# Nanobody substitutions against endoribonuclease L-PSP

The target is endoribonuclease L-PSP from Actinomycetes: MPRRIISTPDAPEYTGYSQAVKVGNTVYVAGTVGVDLATGELAGPTVQEQTRQSLRNCQTILRAGGAELSDAVMVHTLLMRPEDADGVIEVFEEFFPDVRPPRCVSKLGVDRPGILVSIAMVAVTE

The starting nanobody, numbered sequentially along its chain, is: QVQLVETGGGLVQPGGSLRLSCTASGFRSGPFETTWYRQAPGKQRELVAVISGTGETINYTDSVRGRFTISRDNTKNMVYLQMNSLKPEDTAVYYCNVLLDDSWGQGTQVTVSS

Modelled complex:
Amino acid sequence: MPRRIISTPDAPEYTGYSQAVKVGNTVYVAGTVGVDLATGELAGPTVQEQTRQSLRNCQTILRAGGAELSDAVMVHTLLMRPEDADGVIEVFEEFFPDVRPPRCVSKLGVDRPGILVSIAMVAVTE
Amino acid sequence: QVQLVETGGGLVQPGGSLRLSCTASGFRSGPFETTWYRQAPGKQRELVAVISGTGETINYTDSVRGRFTISRDNTKNMVYLQMNSLKPEDTAVYYCNVLLDDSWGQGTQVTVSS
């Protein structure tokens, strides 16, 4: 199946990798941080603020690939601090109130000032 | 394709000055918070200075505070690092990066010879 690079100016853009790649009916979304494009900064200092914005950014990228957050079949949560796990769960309950996708949690391997969370996911349509 | 390019490095004597430039191109949104980092041979990359997208919030690592000045000109998509009173321990490759991009450019070499 041919790969399609997903790119939208409405979500954070990166110099070293794509926002997402689509193969057939599957969209692979790269690790996505909670930057608010209106300000050019992280949405806030808390993991809840950053998770909420990261999920919105993921939804924007997914929509550019013809998918929705409700199509997520696997979510990787990359955390800077283990104590923030409950804050991520709070936000996931807001965004996935009915059926939550499978999720794993890993340590965020890139130490950048202010980042608390990055979210990658796989979504499958139909 | 988005790109960040660092320029302005060189060889300078202790006490001297250099001005580094970070040029952003290809971004369809922004301006973004931008950070200067540096990496000396055999050492981990360390934060030097941070400037917000608007330029209103600025922070420095303690070892450069008072000697380095970060600034930006958003009409040119440029971020600058003015380095004064340079010391041999400032010798490193300097990199600029926007807010959370985990990719690095080639950087610009600053060498302060003693």

Every structure and outcome here comes from computation, and none from measurement.

## The binder's CDR loops

Is binding better after D101N?

No, it is predicted to be worse. This CDR3 substitution removes a negative charge while keeping nearly the same shape. Neither the starting design nor the candidate can be placed reliably on the target, so no contact explains the drop. D101 stays.

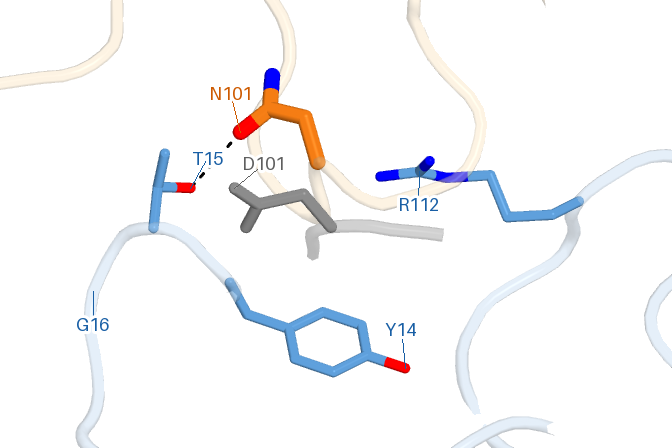
D101N near target Y14, T15, G16 and R112, with the old side chain gray, the new one orange and the target's residues blue. Only one of the repeated predictions is pictured each time, with dashes for its possible hydrogen bonds; some don't hold up in repeat predictions, and the text doesn't count them.

Would R28M bind better or worse than the starting design?

Worse; predicted binding drops. In CDR1, methionine keeps a long side chain but gives up arginine's positive charge. With both complexes uncertain, the cause is open, and R28 is kept.

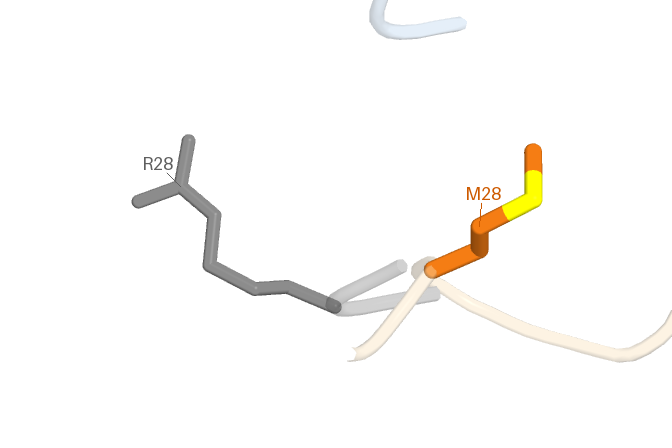
R28M, with the old binder laid onto the new pose and no target residue close enough to draw.

What is the verdict on S52Q?

Unfavorable, with weaker predicted binding. A small hydroxyl side chain in CDR2 becomes a longer amide, but neither version yields a trustworthy interface to interpret. The starting design remains the best so far.

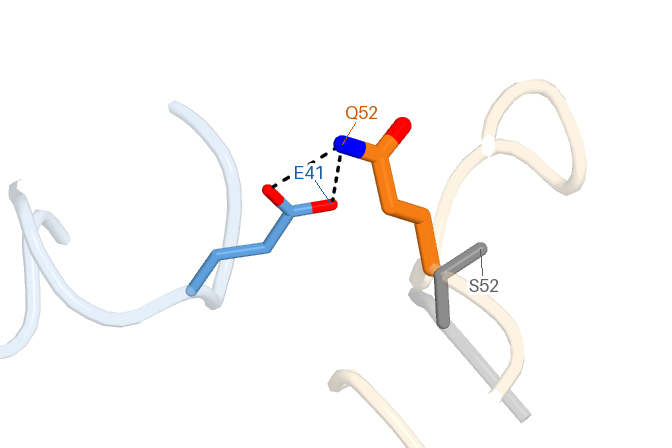
S52Q shown with target E41.

What affinity change is expected for R28K?

A predicted decrease, so arginine stays. Lysine preserves the positive charge in CDR1, which hints that charge alone is insufficient here, although the binder's placement is still too uncertain to show why.

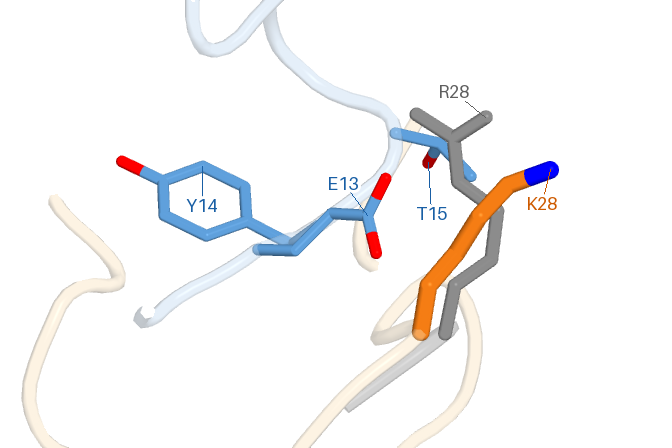
R28K near target E13, Y14 and T15, with the old binder laid onto the new pose.

Does L100Q leave binding unchanged?

No, predicted binding rises sharply. Where the leucine version has no dependable placement, the candidate settles onto the target's loops. In CDR3, Q100 rests against target P12 and Y14 and hydrogen-bonds to the backbone of target E13. Glutamine probably suits this spot because it can lie along the rings while offering the backbone a polar partner, which leucine's side chain cannot. L100Q is carried forward.

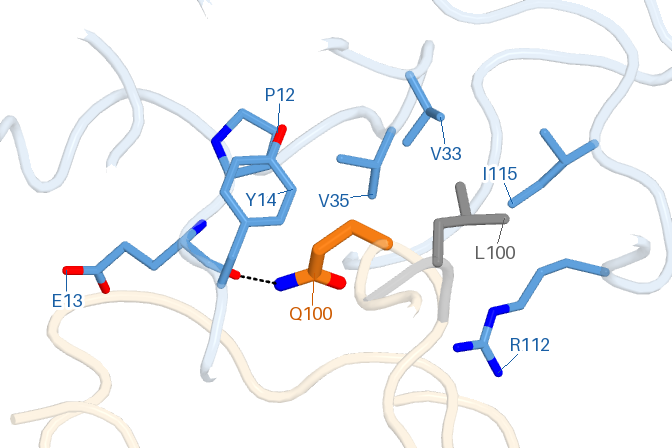
L100Q among target P12, E13, Y14, V35 and R112.

## CDR1 and the target loops around E13 and L37

Is F32L positive, negative or null for affinity?

Strongly negative, by prediction. Binder F32 lies against target V35, L37 and G40, whereas leucine reaches only G40. Binder R28 also loses its packing against target E13, though the backbone of binder S29 gains a hydrogen bond to that residue. Leucine seems too small to cover this hydrophobic patch, and F32 is retained.

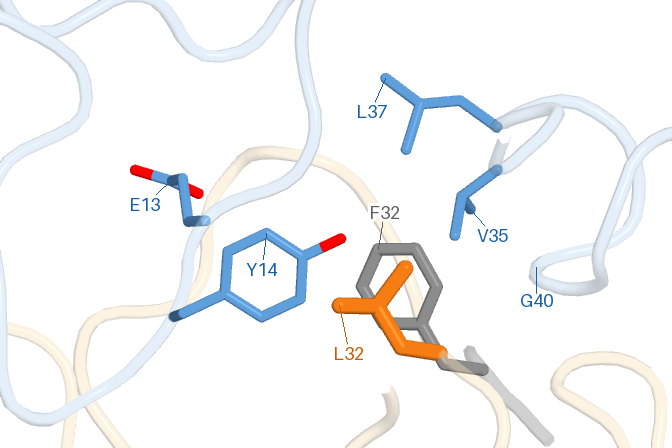
F32L beside target V35, L37 and G40.

Is binding better after S29G?

No, it is predicted to be far worse. Binder S29 only grazes target P9, A11, E13 and L37, while glycine forms a backbone hydrogen bond to E13. Binder F27 also gains contact with target T15, and binder V98 a backbone hydrogen bond to target R112. These gains do not explain the loss; glycine may make the loop too flexible. Serine stays.

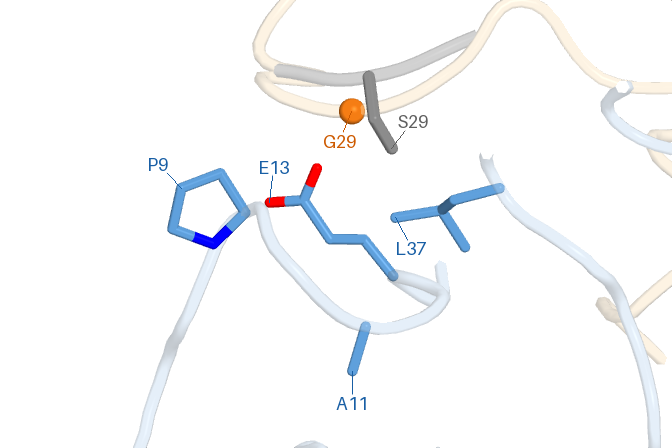
S29G with target P9, A11, E13 and L37.

With Q100 in place, would R28M bind better or worse than the best design so far?

Much worse, according to the prediction. Binder R28 now has a visible role: a hydrogen bond to target S7, packing against P9 and E13, and both a salt bridge and a backbone hydrogen bond with E13. Methionine cannot form the salt bridge, which may be one reason the candidate has no reliable placement. It is set aside.

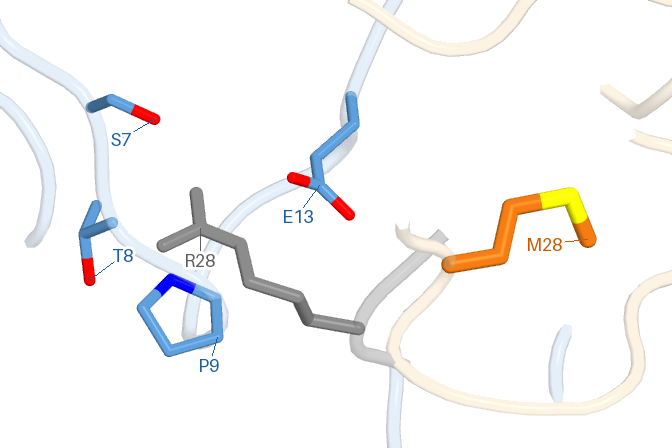
R28M laid onto the earlier design's pose, near target S7, T8, P9 and E13.

What is the verdict on F27M?

Very unfavorable, with far weaker predicted binding. Binder F27 only brushes target E13 and T15, yet with methionine the whole complex becomes uncertain. Such light contact cannot account for that; perhaps the aromatic ring supports the shape of CDR1. F27 stays.

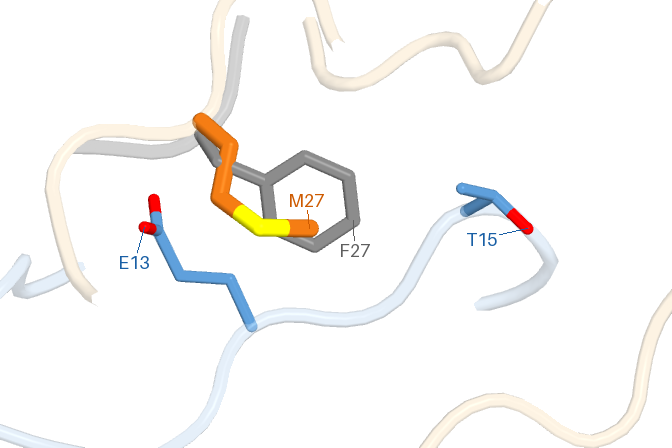
F27M next to target E13 and T15.

What affinity change is expected for S29T?

A large computed decrease. Serine sits lightly against target P9, A11, E13 and L37, and with threonine no convincing complex emerges. Threonine keeps the hydroxyl but branches close to the backbone. Since glycine also fares badly, the loop may need a side chain here but have little room for it. The candidate is dropped.

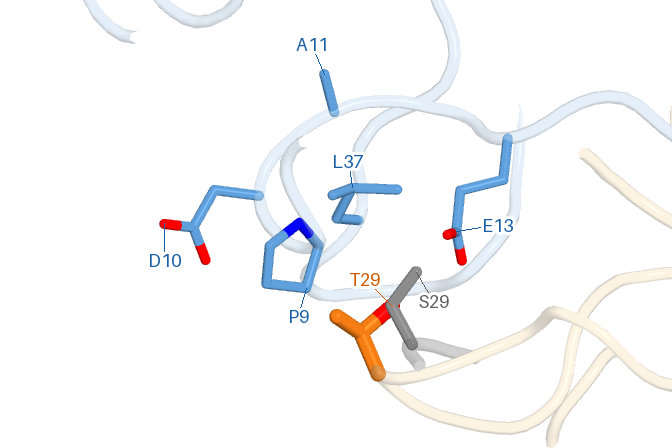
S29T laid onto the earlier design's pose, near target P9, D10, A11, E13 and L37.

Does F32K leave binding unchanged?

No, predicted binding falls steeply. The ring covering target V35, L37 and G40 gives way to a flexible, charged chain, and the binder's position becomes unclear. Together with the leucine result, this suggests that the patch needs a broad nonpolar surface. F32 is kept.

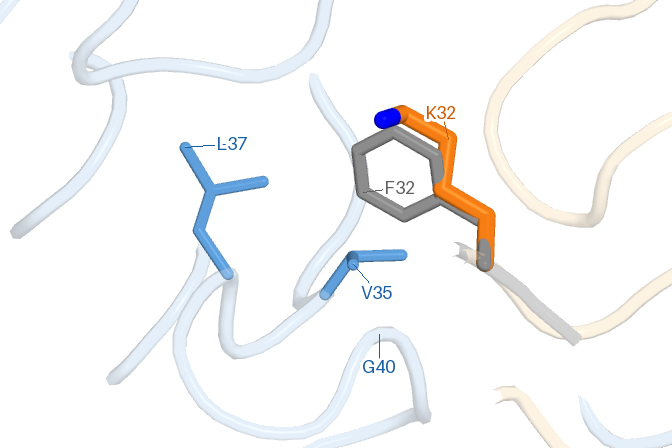
F32K with target V35, L37 and G40.

## CDR3 and the target loops around Y14 and R112

Is D102S positive, negative or null for affinity?

Positive, by prediction. Binder D102 hydrogen-bonds to target Y17 and leans on R112. Serine keeps the Y17 bond and gives up the R112 contact, while neighboring binder S103 gains a hydrogen bond to target T15. A negative charge appears unnecessary here, even beside an arginine. D102S joins L100Q in the best design so far.

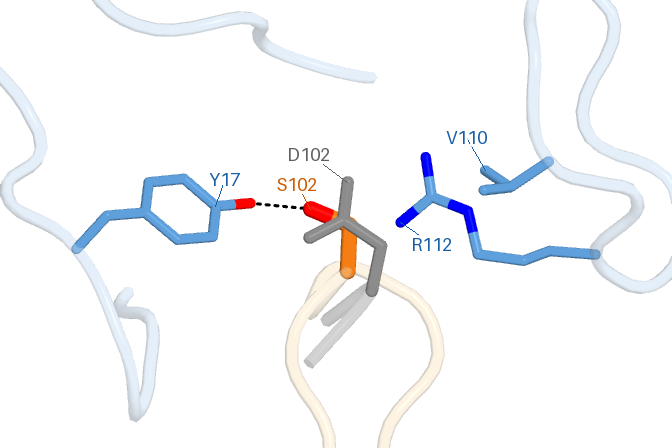
D102S near target Y17, V110 and R112.

Is binding better after Q100M?

No, modelled binding is far worse. Methionine still touches target P12 and Y14 and adds V35, but the hydrogen bonds to the target's E13 backbone and to R112 disappear. Binder D101 also loses contact with target Y14, and binder S103 its bond to target T15. As with leucine, nonpolar packing seems a poor replacement for the amide, so Q100 stays.

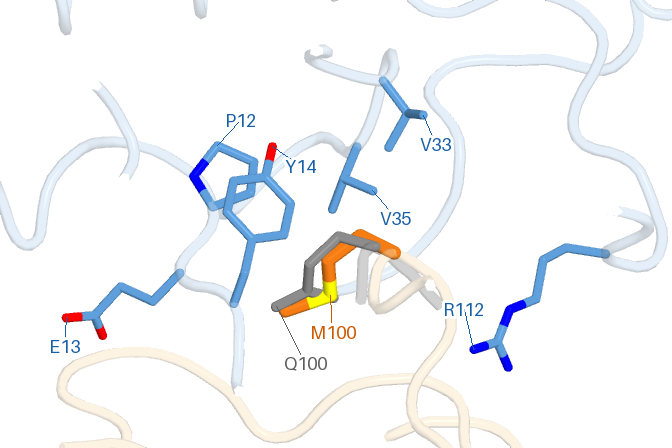
Q100M among target P12, E13, Y14, V35 and R112.

Would S102M bind better or worse than the best design so far?

Better; predicted binding improves. Serine offers only a hydrogen bond to target Y17. Methionine bonds to Y17 through its backbone and lays its side chain against target Y17, V110 and R112, while binder W104 gains contact with R112. The long nonpolar chain probably fills a space that aspartate and serine leave open. M102 is carried forward with Q100.

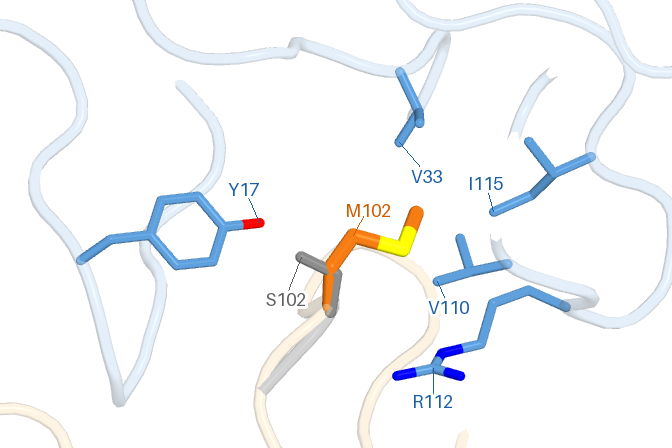
S102M with target Y17, V33, V110, R112 and I115.

What is the verdict on D101E?

Very unfavorable, with much weaker computed binding. Glutamate keeps aspartate's packing and hydrogen bonds with target T15 and its backbone bond to target R112, but loses contact with Y14. Binder M102 gains target I115 while losing its hold on Y17, and binder S103 loses a bond to the backbone of target G16. The charge is the same, so the extra length probably shifts the loop. D101 stays.

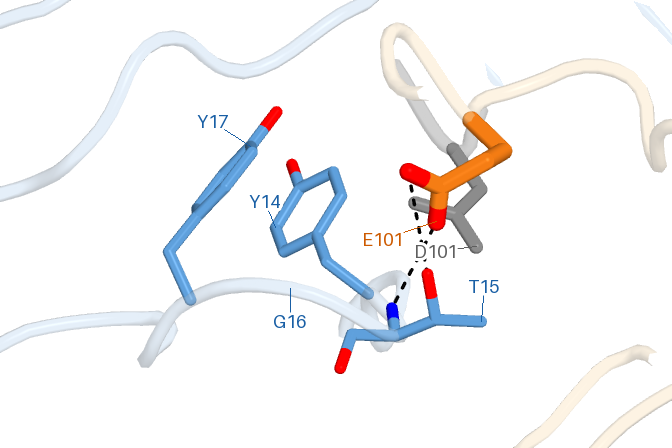
D101E alongside target Y14, T15, G16 and Y17.

What affinity change is expected for L99F?

A large predicted decrease. Both side chains touch target V35, E41, L42 and I115. The candidate even adds contacts, from binder Y37 to the backbone of target D111, and from binder N97 and S103 to target R112. The contacts leave the result unexplained, though the rigid ring may fit less comfortably. Leucine is retained.

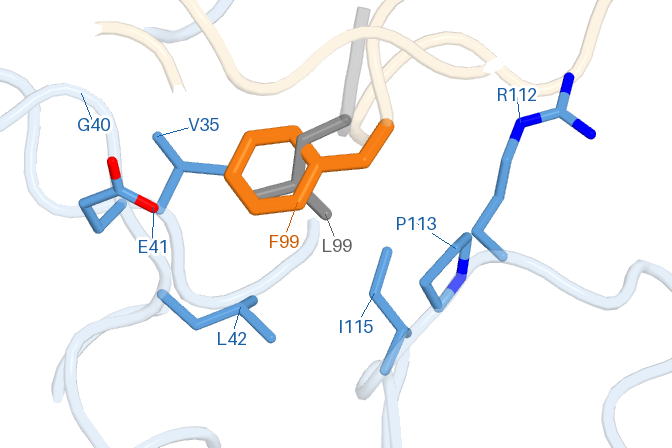
L99F among target V35, E41, L42, R112 and I115.

## Where CDR1 and CDR3 meet the target

Does R28L leave binding unchanged?

No, predicted binding goes down sharply. Arginine engages target S7, P9 and E13, whereas the leucine candidate cannot be positioned with confidence. Given the methionine and lysine results, the site seems to favor arginine's combination of reach, charge and hydrogen bonding. R28 stays.

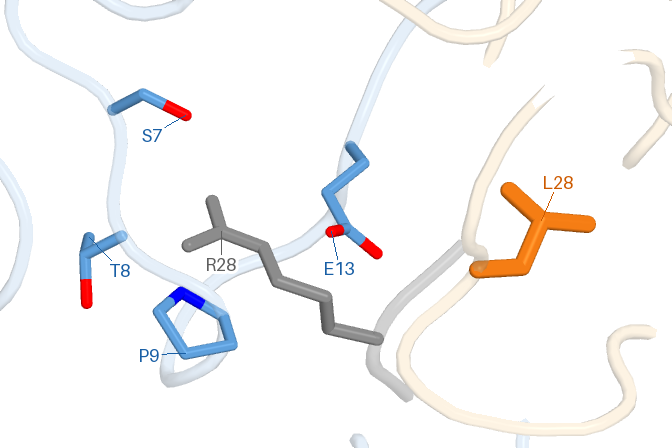
R28L near target S7, T8, P9 and E13.

Is L99Q positive, negative or null for affinity?

Strongly negative, as modelled. Binder L99 nestles among target V35, E41, L42 and I115, and with glutamine the complex is no longer well defined. Burying an amide in this mostly nonpolar site is probably costly. Since phenylalanine also does poorly, both shape and hydrophobicity seem to matter, and L99 is kept.

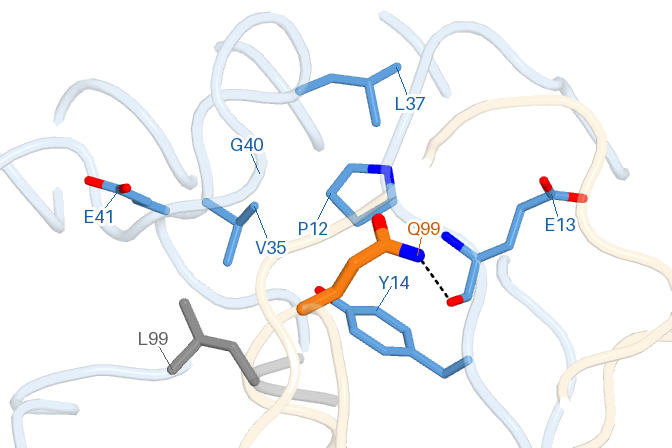
L99Q with target Y14, V35, L37, G40 and E41.

Is binding better after S29A?

Not better; it is predicted to be about the same. In the best design so far, binder S29 rests against target L37. Alanine keeps that contact and adds a backbone hydrogen bond to target E13. The hydroxyl thus looks dispensable, and the glycine and threonine results point to a need for a small, unbranched side chain. With no clear gain, serine stays.

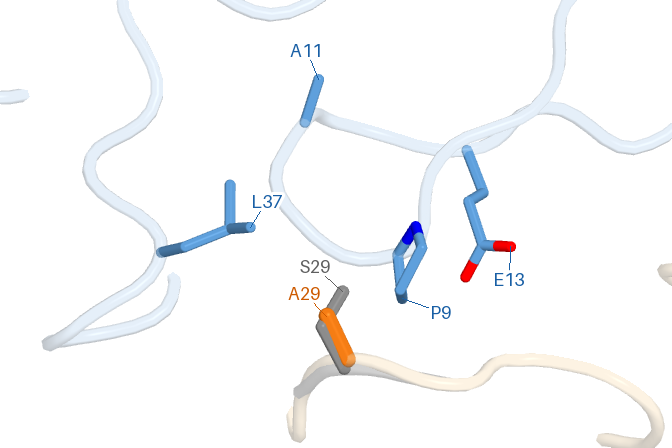
S29A beside target P9, A11, E13 and L37.

## The whole interface

The best design overall carries L100Q and D102M, the latter reached by way of serine. Its interface is modelled with confidence, and it is predicted to bind far better than the start.

Its sequence is: QVQLVETGGGLVQPGGSLRLSCTASGFRSGPFETTWYRQAPGKQRELVAVISGTGETINYTDSVRGRFTISRDNTKNMVYLQMNSLKPEDTAVYYCNVLQDMSWGQGTQVTVSS

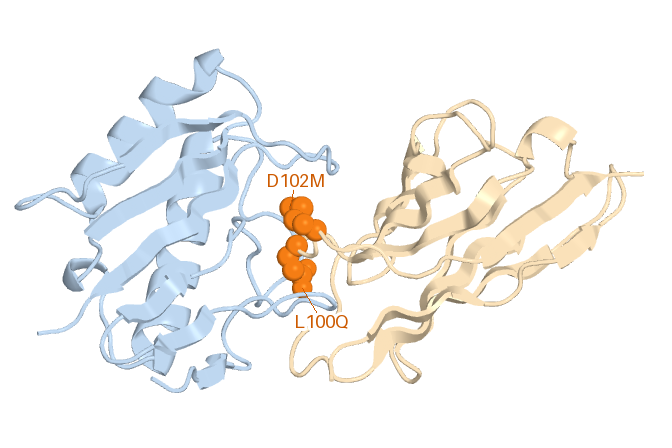
The final complex, with the target pale blue, the binder pale orange and the changed side chains, Q100 and M102, as orange spheres.

The predictions favor a CDR3 that mixes nonpolar packing with hydrogen bonds to the target's loop backbone. Binder position 99 does best with leucine against target V35, L42 and I115, and position 100 with glutamine, whose amide reaches the backbone of target E13. Position 101 favors a short aspartate bonded to target T15, and position 102 a long, nonpolar methionine against target Y17, V110 and R112.

In CDR1, they favor arginine at 28 for target S7 and E13, and phenylalanine at 32 across target V35, L37 and G40. Phenylalanine at 27 and serine or alanine at 29 may help hold that loop in shape.

On the binder, the predictions argue against replacing R28, removing either CDR1 ring, or putting glycine or a branched residue at 29. They also disfavor an aromatic or polar residue at 99, a nonpolar one at 100, and a longer or neutral replacement for D101.